# Designing a nanobody against a Xanthomonas oryzae DUF4123 protein

The target is a DUF4123 domain-containing protein from Xanthomonas oryzae.

Target sequence: MDMAIADTAPQAMEHGQIQRTCAWIFSNAPVGELARHLATTAIARHLPSHKARWLRYYDPLVADLFWQACAPEQLAYFLRDIACLAYIDRWQTLQVVRPPDSCVPAAALPATAWERLDGIGALNQAWARARCAGMDIAPAQFSAAAAAVQHGCRQGVRPGPGLDLFAWQAVHLGPGFYRHRQVQALLEQVSAGEDYTELANQVDDAHWQGIAMETGKFLAPSTQERMTP

Starting nanobody, numbered sequentially along the chain: QVQLQESGGGLVQPGGSLRLSCAASGSISSGSIMGWYRQAPGKQREQVATILYNGNANYADSVKGRFTISRDNAKNTVYLQMNSLKPEDTAVYYCNALLFTYRLRLTDSWGQGTQVTVSS

The predicted pose of the binder on its target:
Amino acid sequence: MDMAIADTAPQAMEHGQIQRTCAWIFSNAPVGELARHLATTAIARHLPSHKARWLRYYDPLVADLFWQACAPEQLAYFLRDIACLAYIDRWQTLQVVRPPDSCVPAAALPATAWERLDGIGALNQAWARARCAGMDIAPAQFSAAAAAVQHGCRQGVRPGPGLDLFAWQAVHLGPGFYRHRQVQALLEQVSAGEDYTELANQVDDAHWQGIAMETGKFLAPSTQERMTP
Amino acid sequence: QVQLQESGGGLVQPGGSLRLSCAASGSISSGSIMGWYRQAPGKQREQVATILYNGNANYADSVKGRFTISRDNAKNTVYLQMNSLKPEDTAVYYCNALLFTYRLRLTDSWGQGTQVTVSS
């Protein structure tokens, strides 16, 4: 089995905790064919805007959220002729992504995938702020925050300051914050066309602190939840 | 609005100890960076110690081994245990809290200061 590897570790050490090295790709395909594949698949049509977008699915700051957004059809498409793709995630853990055994490839990302991908920038800013303050965020809690941001996007929270705020609240208040009745009321107004930033800023910090106390801050997706009082 | 209330300053002899406390009130979020700064007459304010939400602390070289910063997140209070005090530690000590609010607003809050005087 011939393997082509893009080593990312030396670049991560050069920039301290900032990881610039992308991924390792294991394949029997010639490196030239892999390079053309990466170049071709890195451009996708963004369904909501119909504009071309760069998909940096080999970037560690994108990879964990991107691969979570893929259905088996997209995995088959992006990992065509690739045995596995490996990367070091933001928790310094080796992650391996494999194509499915049998699946018809589909290049088009569904709207639900774009909802998750459009939140990556906001989530990464929230992550950085949390780390700088010494908030320790487990992988499961961050994944739940990504799902919360996807929900906000679906409700009409737009990219920019509104989504930045929503992502911060998902990380800071807890990924379940949006299920609180007061936040649901805000999101209903967002669905009707109101701006999330404007609405959320009218709720003072004491009320937001109350919401945080009622909803719990960190939920593990792999943990069985008991919702009964 | 975060409000900071310092206490524990005073007059002490060289070699003595003091414990400063700073209670934060108002809508303070869990992601705060808290610390102690000091300003001697005619000098610029300087960092003494900072502490992250998870307890990670940093100290100025002039106080390492003598001062200990700690925090109680449940009470939103930060402490500075100052041992082996020297005359050069004489200054007004200010508590600081730096945080993003629940509405993603950066706040940089300062206490009124508490005087520490190390003299016989």

All structures and binding outcomes here are computed predictions, not experimental measurements.

## Step 1

What does R103→Y/L104→P do in the binder's CDR3 loop?

Prediction: The modelled interaction gets much weaker, so the starting design stays. Binder R103 forms a salt bridge with target D205, while L104 nestles against target R129, D164, L165 and W168. The variant has no reliable placement. Removing the charge and constraining the backbone with proline could both contribute.

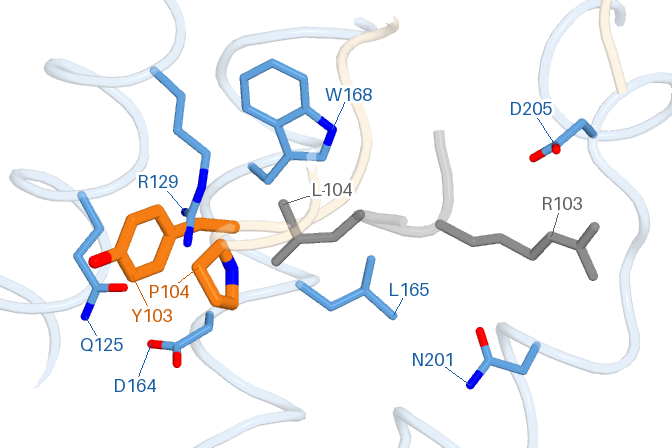
R103→Y/L104→P overlaid on the earlier pose near target W168 and D205, with old side chains gray, new ones orange and target residues blue. These views use one predicted model apiece and draw its polar contacts as dashes; only those that persist from model to model count as bonds in the text.

## Step 2

How does F100→Y/T107→I, also in CDR3, compare with the start?

Prediction: The modelled interaction strengthens, and both substitutions carry forward. Tyrosine adds a hydroxyl while keeping phenylalanine's contacts with target R129 and W168. Position 107 makes no lasting contact either way. Elsewhere, binder N54 gains a hydrogen bond to target D136, which may help, though neither substitution can be credited alone.

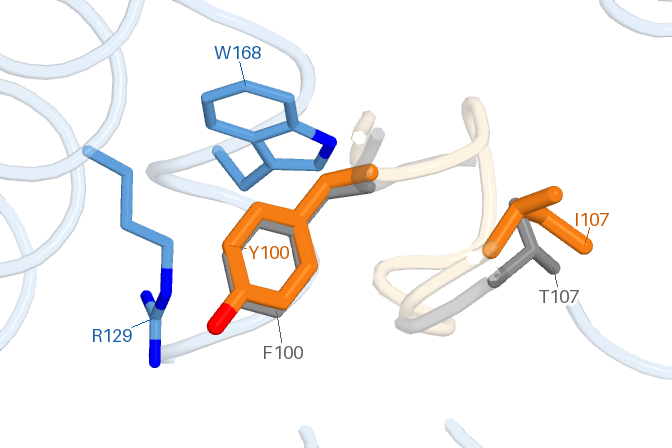
F100→Y/T107→I, shown with target R129 and W168.

## Step 3

What follows from S27→N/I28→L in CDR1?

Prediction: The modelled interaction is essentially unchanged, and the step 2 design stays. Binder S27 rests against target D205, whereas asparagine only grazes D205 and A206. Position 28 loses a faint contact with target Q209. These contacts seem to matter little.

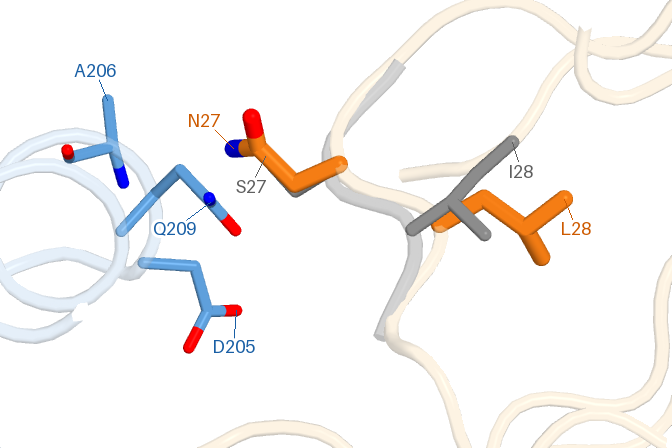
S27→N/I28→L beside target D205, A206 and Q209.

## Step 4

What happens with S32→Y in CDR1 and L52→N in CDR2?

Prediction: The pair weakens the modelled interaction and is dropped. Binder position 32 skims target A133 before and after. N52 keeps leucine's contacts with target A133 and G134 and adds a hydrogen bond to the C132 backbone. However, binder S29 loses its hold on target H172, and binder N54 loses its backbone-to-backbone bond with G134, perhaps outweighing the gain.

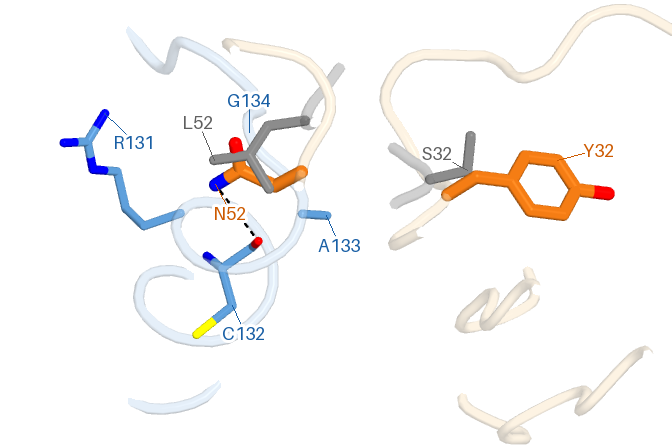
S32→Y/L52→N near target C132, A133 and G134.

## Step 5

How does CDR2 respond to L52→D/Y53→M?

Prediction: A much weaker modelled interaction leaves the step 2 design in place. Binder D52 touches target G134 but no longer A133. The backbone-to-backbone hydrogen bonds from binder 53 to A133 and from N54 to G134 both disappear. Such bonds need precise geometry, so the new side chains may shift the loop.

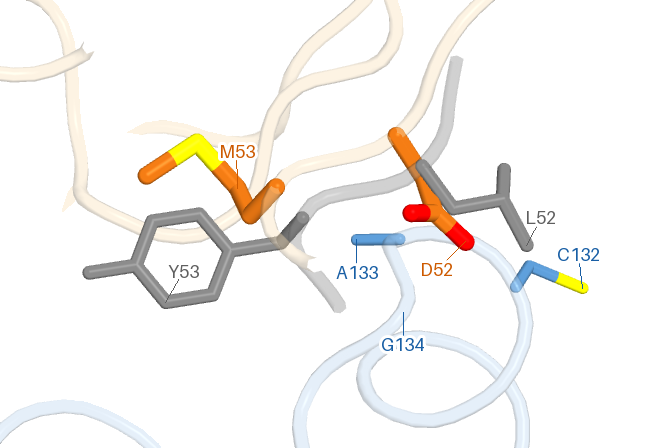
L52→D/Y53→M next to target A133 and G134.

## Step 6

What comes of G31→Y in CDR1 with Y100→V in CDR3?

Prediction: The modelled interaction weakens sharply, and neither is kept. Binder Y31 lies against target M135 and H172, which glycine only brushed. The smaller V100 retains target W168 but loses R129, and binder N54 loses hydrogen bonds with target G134 and D136. Added bulk at 31 apparently cannot offset these losses, and may cause some.

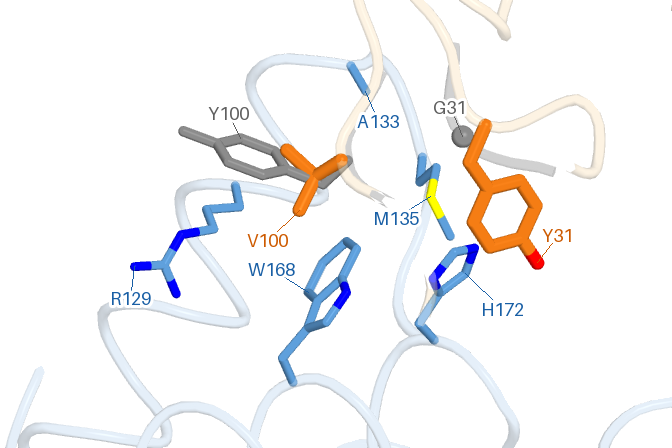
G31→Y/Y100→V among target R129, M135, W168 and H172.

## Step 7

How does the binder fare with S30→H in CDR1 and L104→F in CDR3?

Prediction: Its modelled interaction is far weaker, so the pair is discarded. Binder H30 makes firmer contact with target M135 than serine did, and F104 meets the same target residues as leucine. These contacts do not explain the decline, though the ring may fit the space poorly.

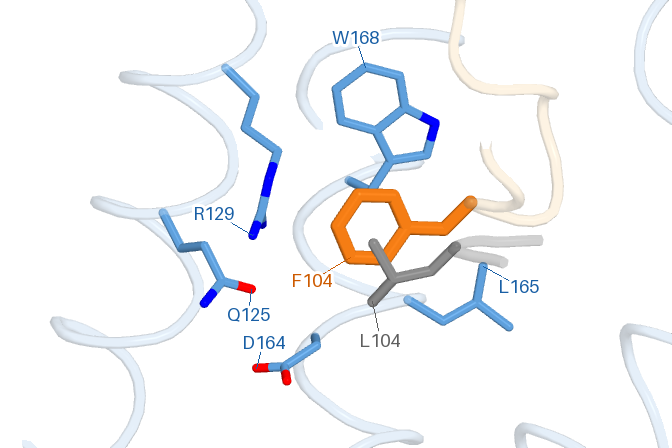
L104→F with target R129, D164, L165 and W168.

## Step 8

What if L104→F comes with Y102→H instead?

Prediction: The result is a far weaker modelled interaction, and the step 2 design stays. Binder Y102 lies among target H172, L173, W208, Q209 and A212, with its backbone hydrogen-bonded to Q169. The variant cannot be placed with confidence. Smaller, more polar histidine may suit this partly hydrophobic patch less well, but F104 could also be responsible.

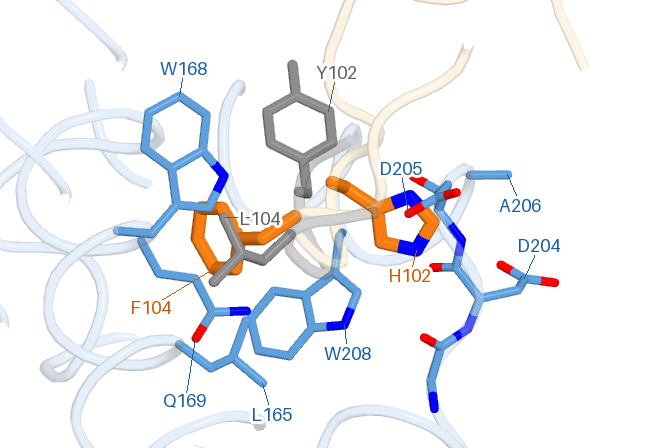
Y102→H/L104→F overlaid on the earlier pose near target W168, Q169 and W208.

## Step 9

What is the effect of N54→S in CDR2 with Y100→R/L104→N in CDR3?

Prediction: The modelled interaction becomes much weaker, and none carries forward. No dependable pose emerges, so explanations are tentative. Binder R100 could repel target R129, N104 gives up hydrophobic surface beside target L165 and W168, and S54 may be too short to reach target D136.

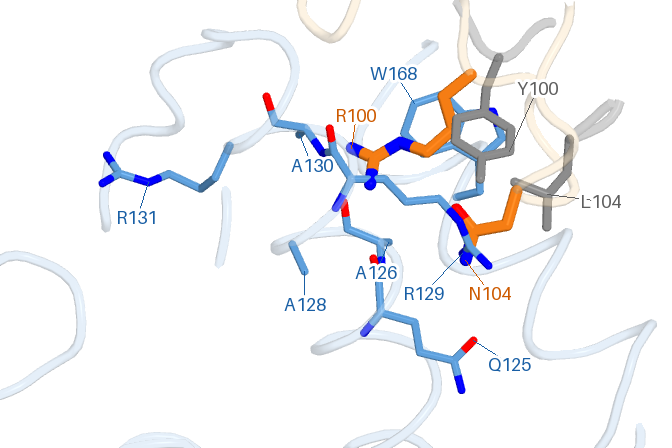
Y100→R/L104→N overlaid on the earlier pose near target R129 and W168.

## Step 10

Where does I33→V in CDR1 with N58→D in CDR2 lead?

Prediction: It gives a stronger modelled interaction and becomes the best design so far. Binder V33, one carbon smaller than isoleucine, still sits against target A133. Position 58 gains a negative charge but has no persistent target contact in either form. The contacts leave the improvement unexplained.

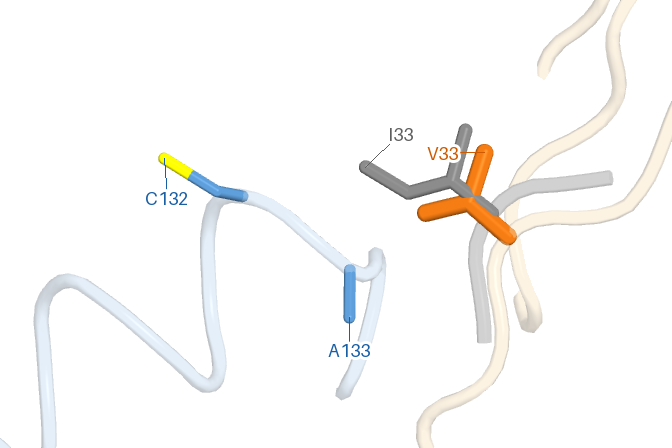
I33→V beside target C132 and A133.

## Step 11

What does N56→G in CDR2 do together with L98→R/Y102→F in CDR3?

Prediction: The modelled interaction grows stronger, and all three join the best design so far. Binder positions 56 and 98 have no stable target contact before or after. F102 keeps tyrosine's backbone bond to target Q169 and all its neighbours, including L173 and W208. The hydroxyl thus appears dispensable, although the gain could come from any of the substitutions.

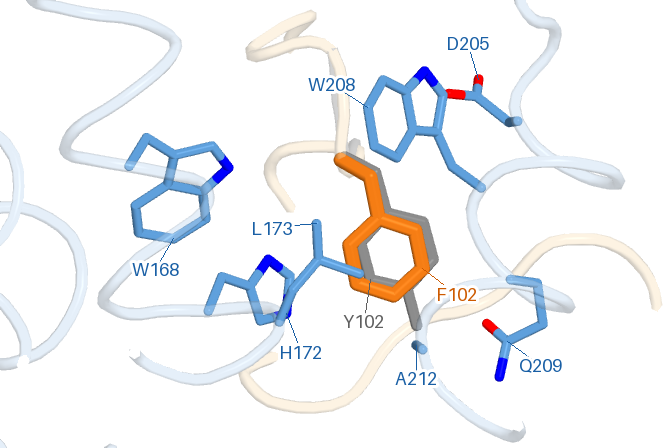
Y102→F among target H172, L173, W208, Q209 and A212.

## Step 12

How does Y53→R/N54→A in CDR2 compare?

Prediction: The modelled interaction is much weaker, and the step 11 design stays. Binder R53 only grazes target A133, losing the backbone hydrogen bond. A54 still touches target G134 but loses the bonds to G134 and D136. Alanine has no amide to offer D136, and, as in step 5, the loop may slip out of alignment.

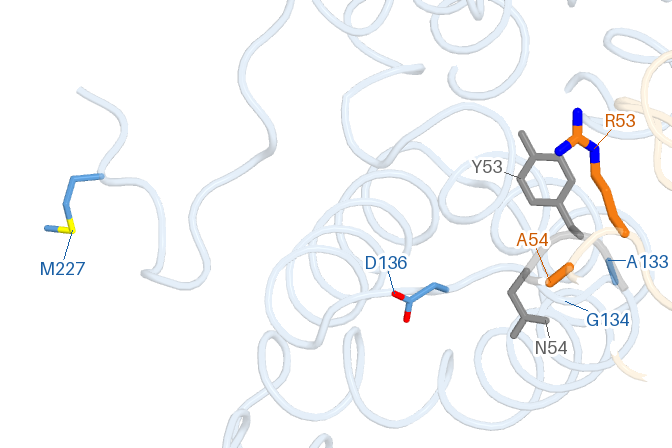
Y53→R/N54→A near target A133, G134 and D136.

## Step 13

What happens when S29→N/S30→E in CDR1 accompanies L104→K in CDR3?

Prediction: The set greatly weakens the modelled interaction and is dropped. Binder N29 preserves the hydrogen bond to target H172, but E30 loses the one made by the S30 backbone. K104 keeps target W168, loses contact with D164 and L165, and brings positive charge close to R129. Repulsion there plausibly contributes.

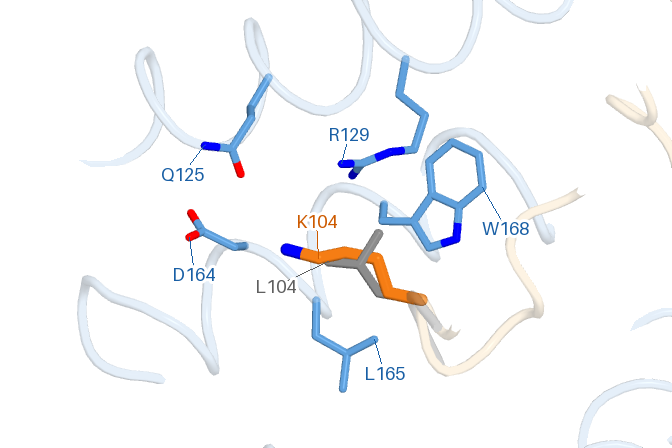
L104→K with target R129, D164, L165 and W168.

## Step 14

What results from G31→I in CDR1 and R103→Y in CDR3?

Prediction: With a far weaker modelled interaction, neither is kept. As in step 1, a Y103 variant has no trustworthy placement. Tyrosine cannot reproduce arginine's salt bridge to target D205 and may forfeit its hydrogen bond to the target N201 backbone. Isoleucine could also crowd binder position 31, where glycine lightly touches target A133 and M135.

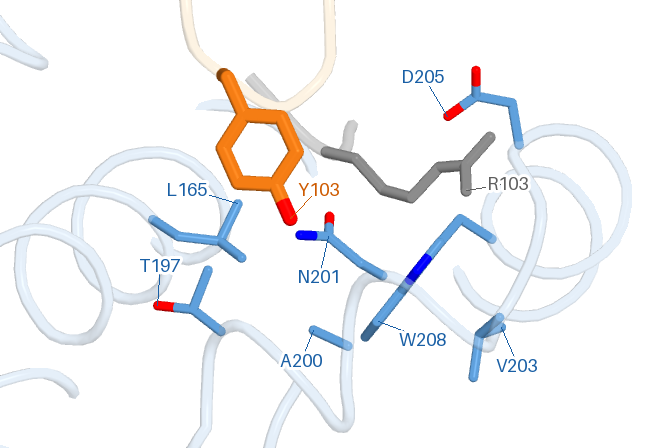
R103→Y overlaid on the earlier pose near target N201, D205 and W208.

## Step 15

How does S30→K in CDR1 fare alongside L52→S in CDR2?

Prediction: The modelled interaction weakens, leaving the step 11 design ahead. Binder K30 leans on target H172 and hydrogen-bonds to its backbone, replacing the bond from the S30 backbone. Small, polar S52 only skims target A133 and G134, so losing leucine's snug fit may be the cost.

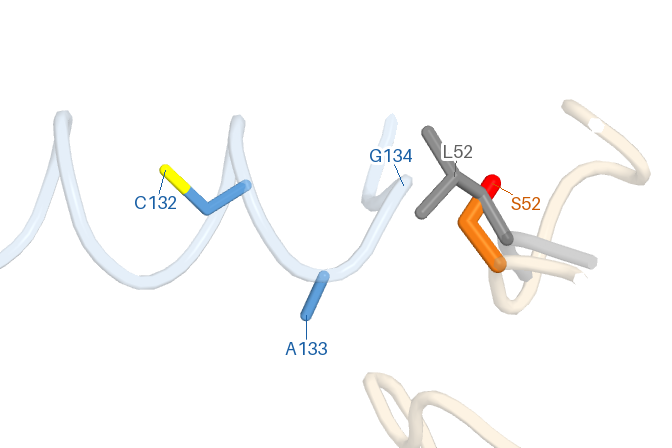
L52→S next to target C132, A133 and G134.

## Step 16

What does L52→F in CDR2 do with Y100→H in CDR3?

Prediction: The modelled interaction gets weaker, and the pair is discarded. Binder F52 keeps target A133 but loses G134, suggesting that shape matters as well as hydrophobicity. H100 still meets target R129 and W168, while binder L104 loses contact with target D164. Either substitution could be responsible.

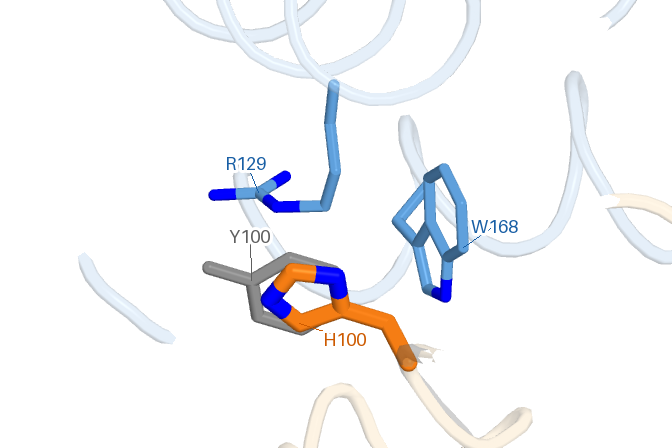
Y100→H beside target R129 and W168.

## The resulting design

The best design overall comes from step 11 and carries I33→V/N56→G/N58→D/L98→R/F100→Y/Y102→F/T107→I. Its modelled interaction is much stronger than the starting design's, and its interface is predicted with confidence.

Final sequence: QVQLQESGGGLVQPGGSLRLSCAASGSISSGSVMGWYRQAPGKQREQVATILYNGGADYADSVKGRFTISRDNAKNTVYLQMNSLKPEDTAVYYCNARLYTFRLRLIDSWGQGTQVTVSS

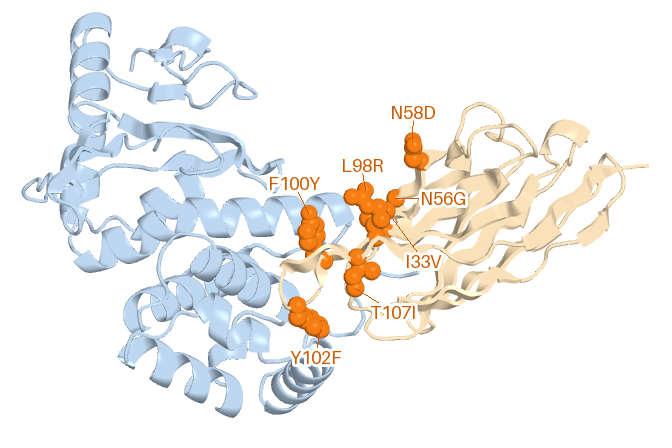
The whole final complex, with the target pale blue, the binder pale orange and side chains that differ from the start as orange spheres.

## What this target wants from a binder

The predictions favor a CDR3 that combines rings, a hydrophobic side chain and a positive charge against the target's helices. Binder position 100 suits tyrosine or phenylalanine against target R129 and W168, and 102 suits phenylalanine or tyrosine near target L173 and W208. Between them, the binder's T101 backbone hydrogen-bonds to target W168. Arginine is favored at 103 to pair with target D205, and leucine at 104 beside target L165 and W168.

In CDR2, the predictions favor keeping binder L52, Y53 and N54, which fit against target A133 and G134, bond to their backbone and reach D136. In CDR1, serines at 29 and 30 hydrogen-bond to target H172, and valine at 33 covers A133.

They disfavor positive charge near target R129, loss of binder R103, bulk at binder 31, histidine at 100 or 102, and the replacements tried at 52 and 104. Because substitutions always come in groups, each of these preferences is an inference. Every predicted gain pairs a conservative change at the interface with changes outside the steady contacts.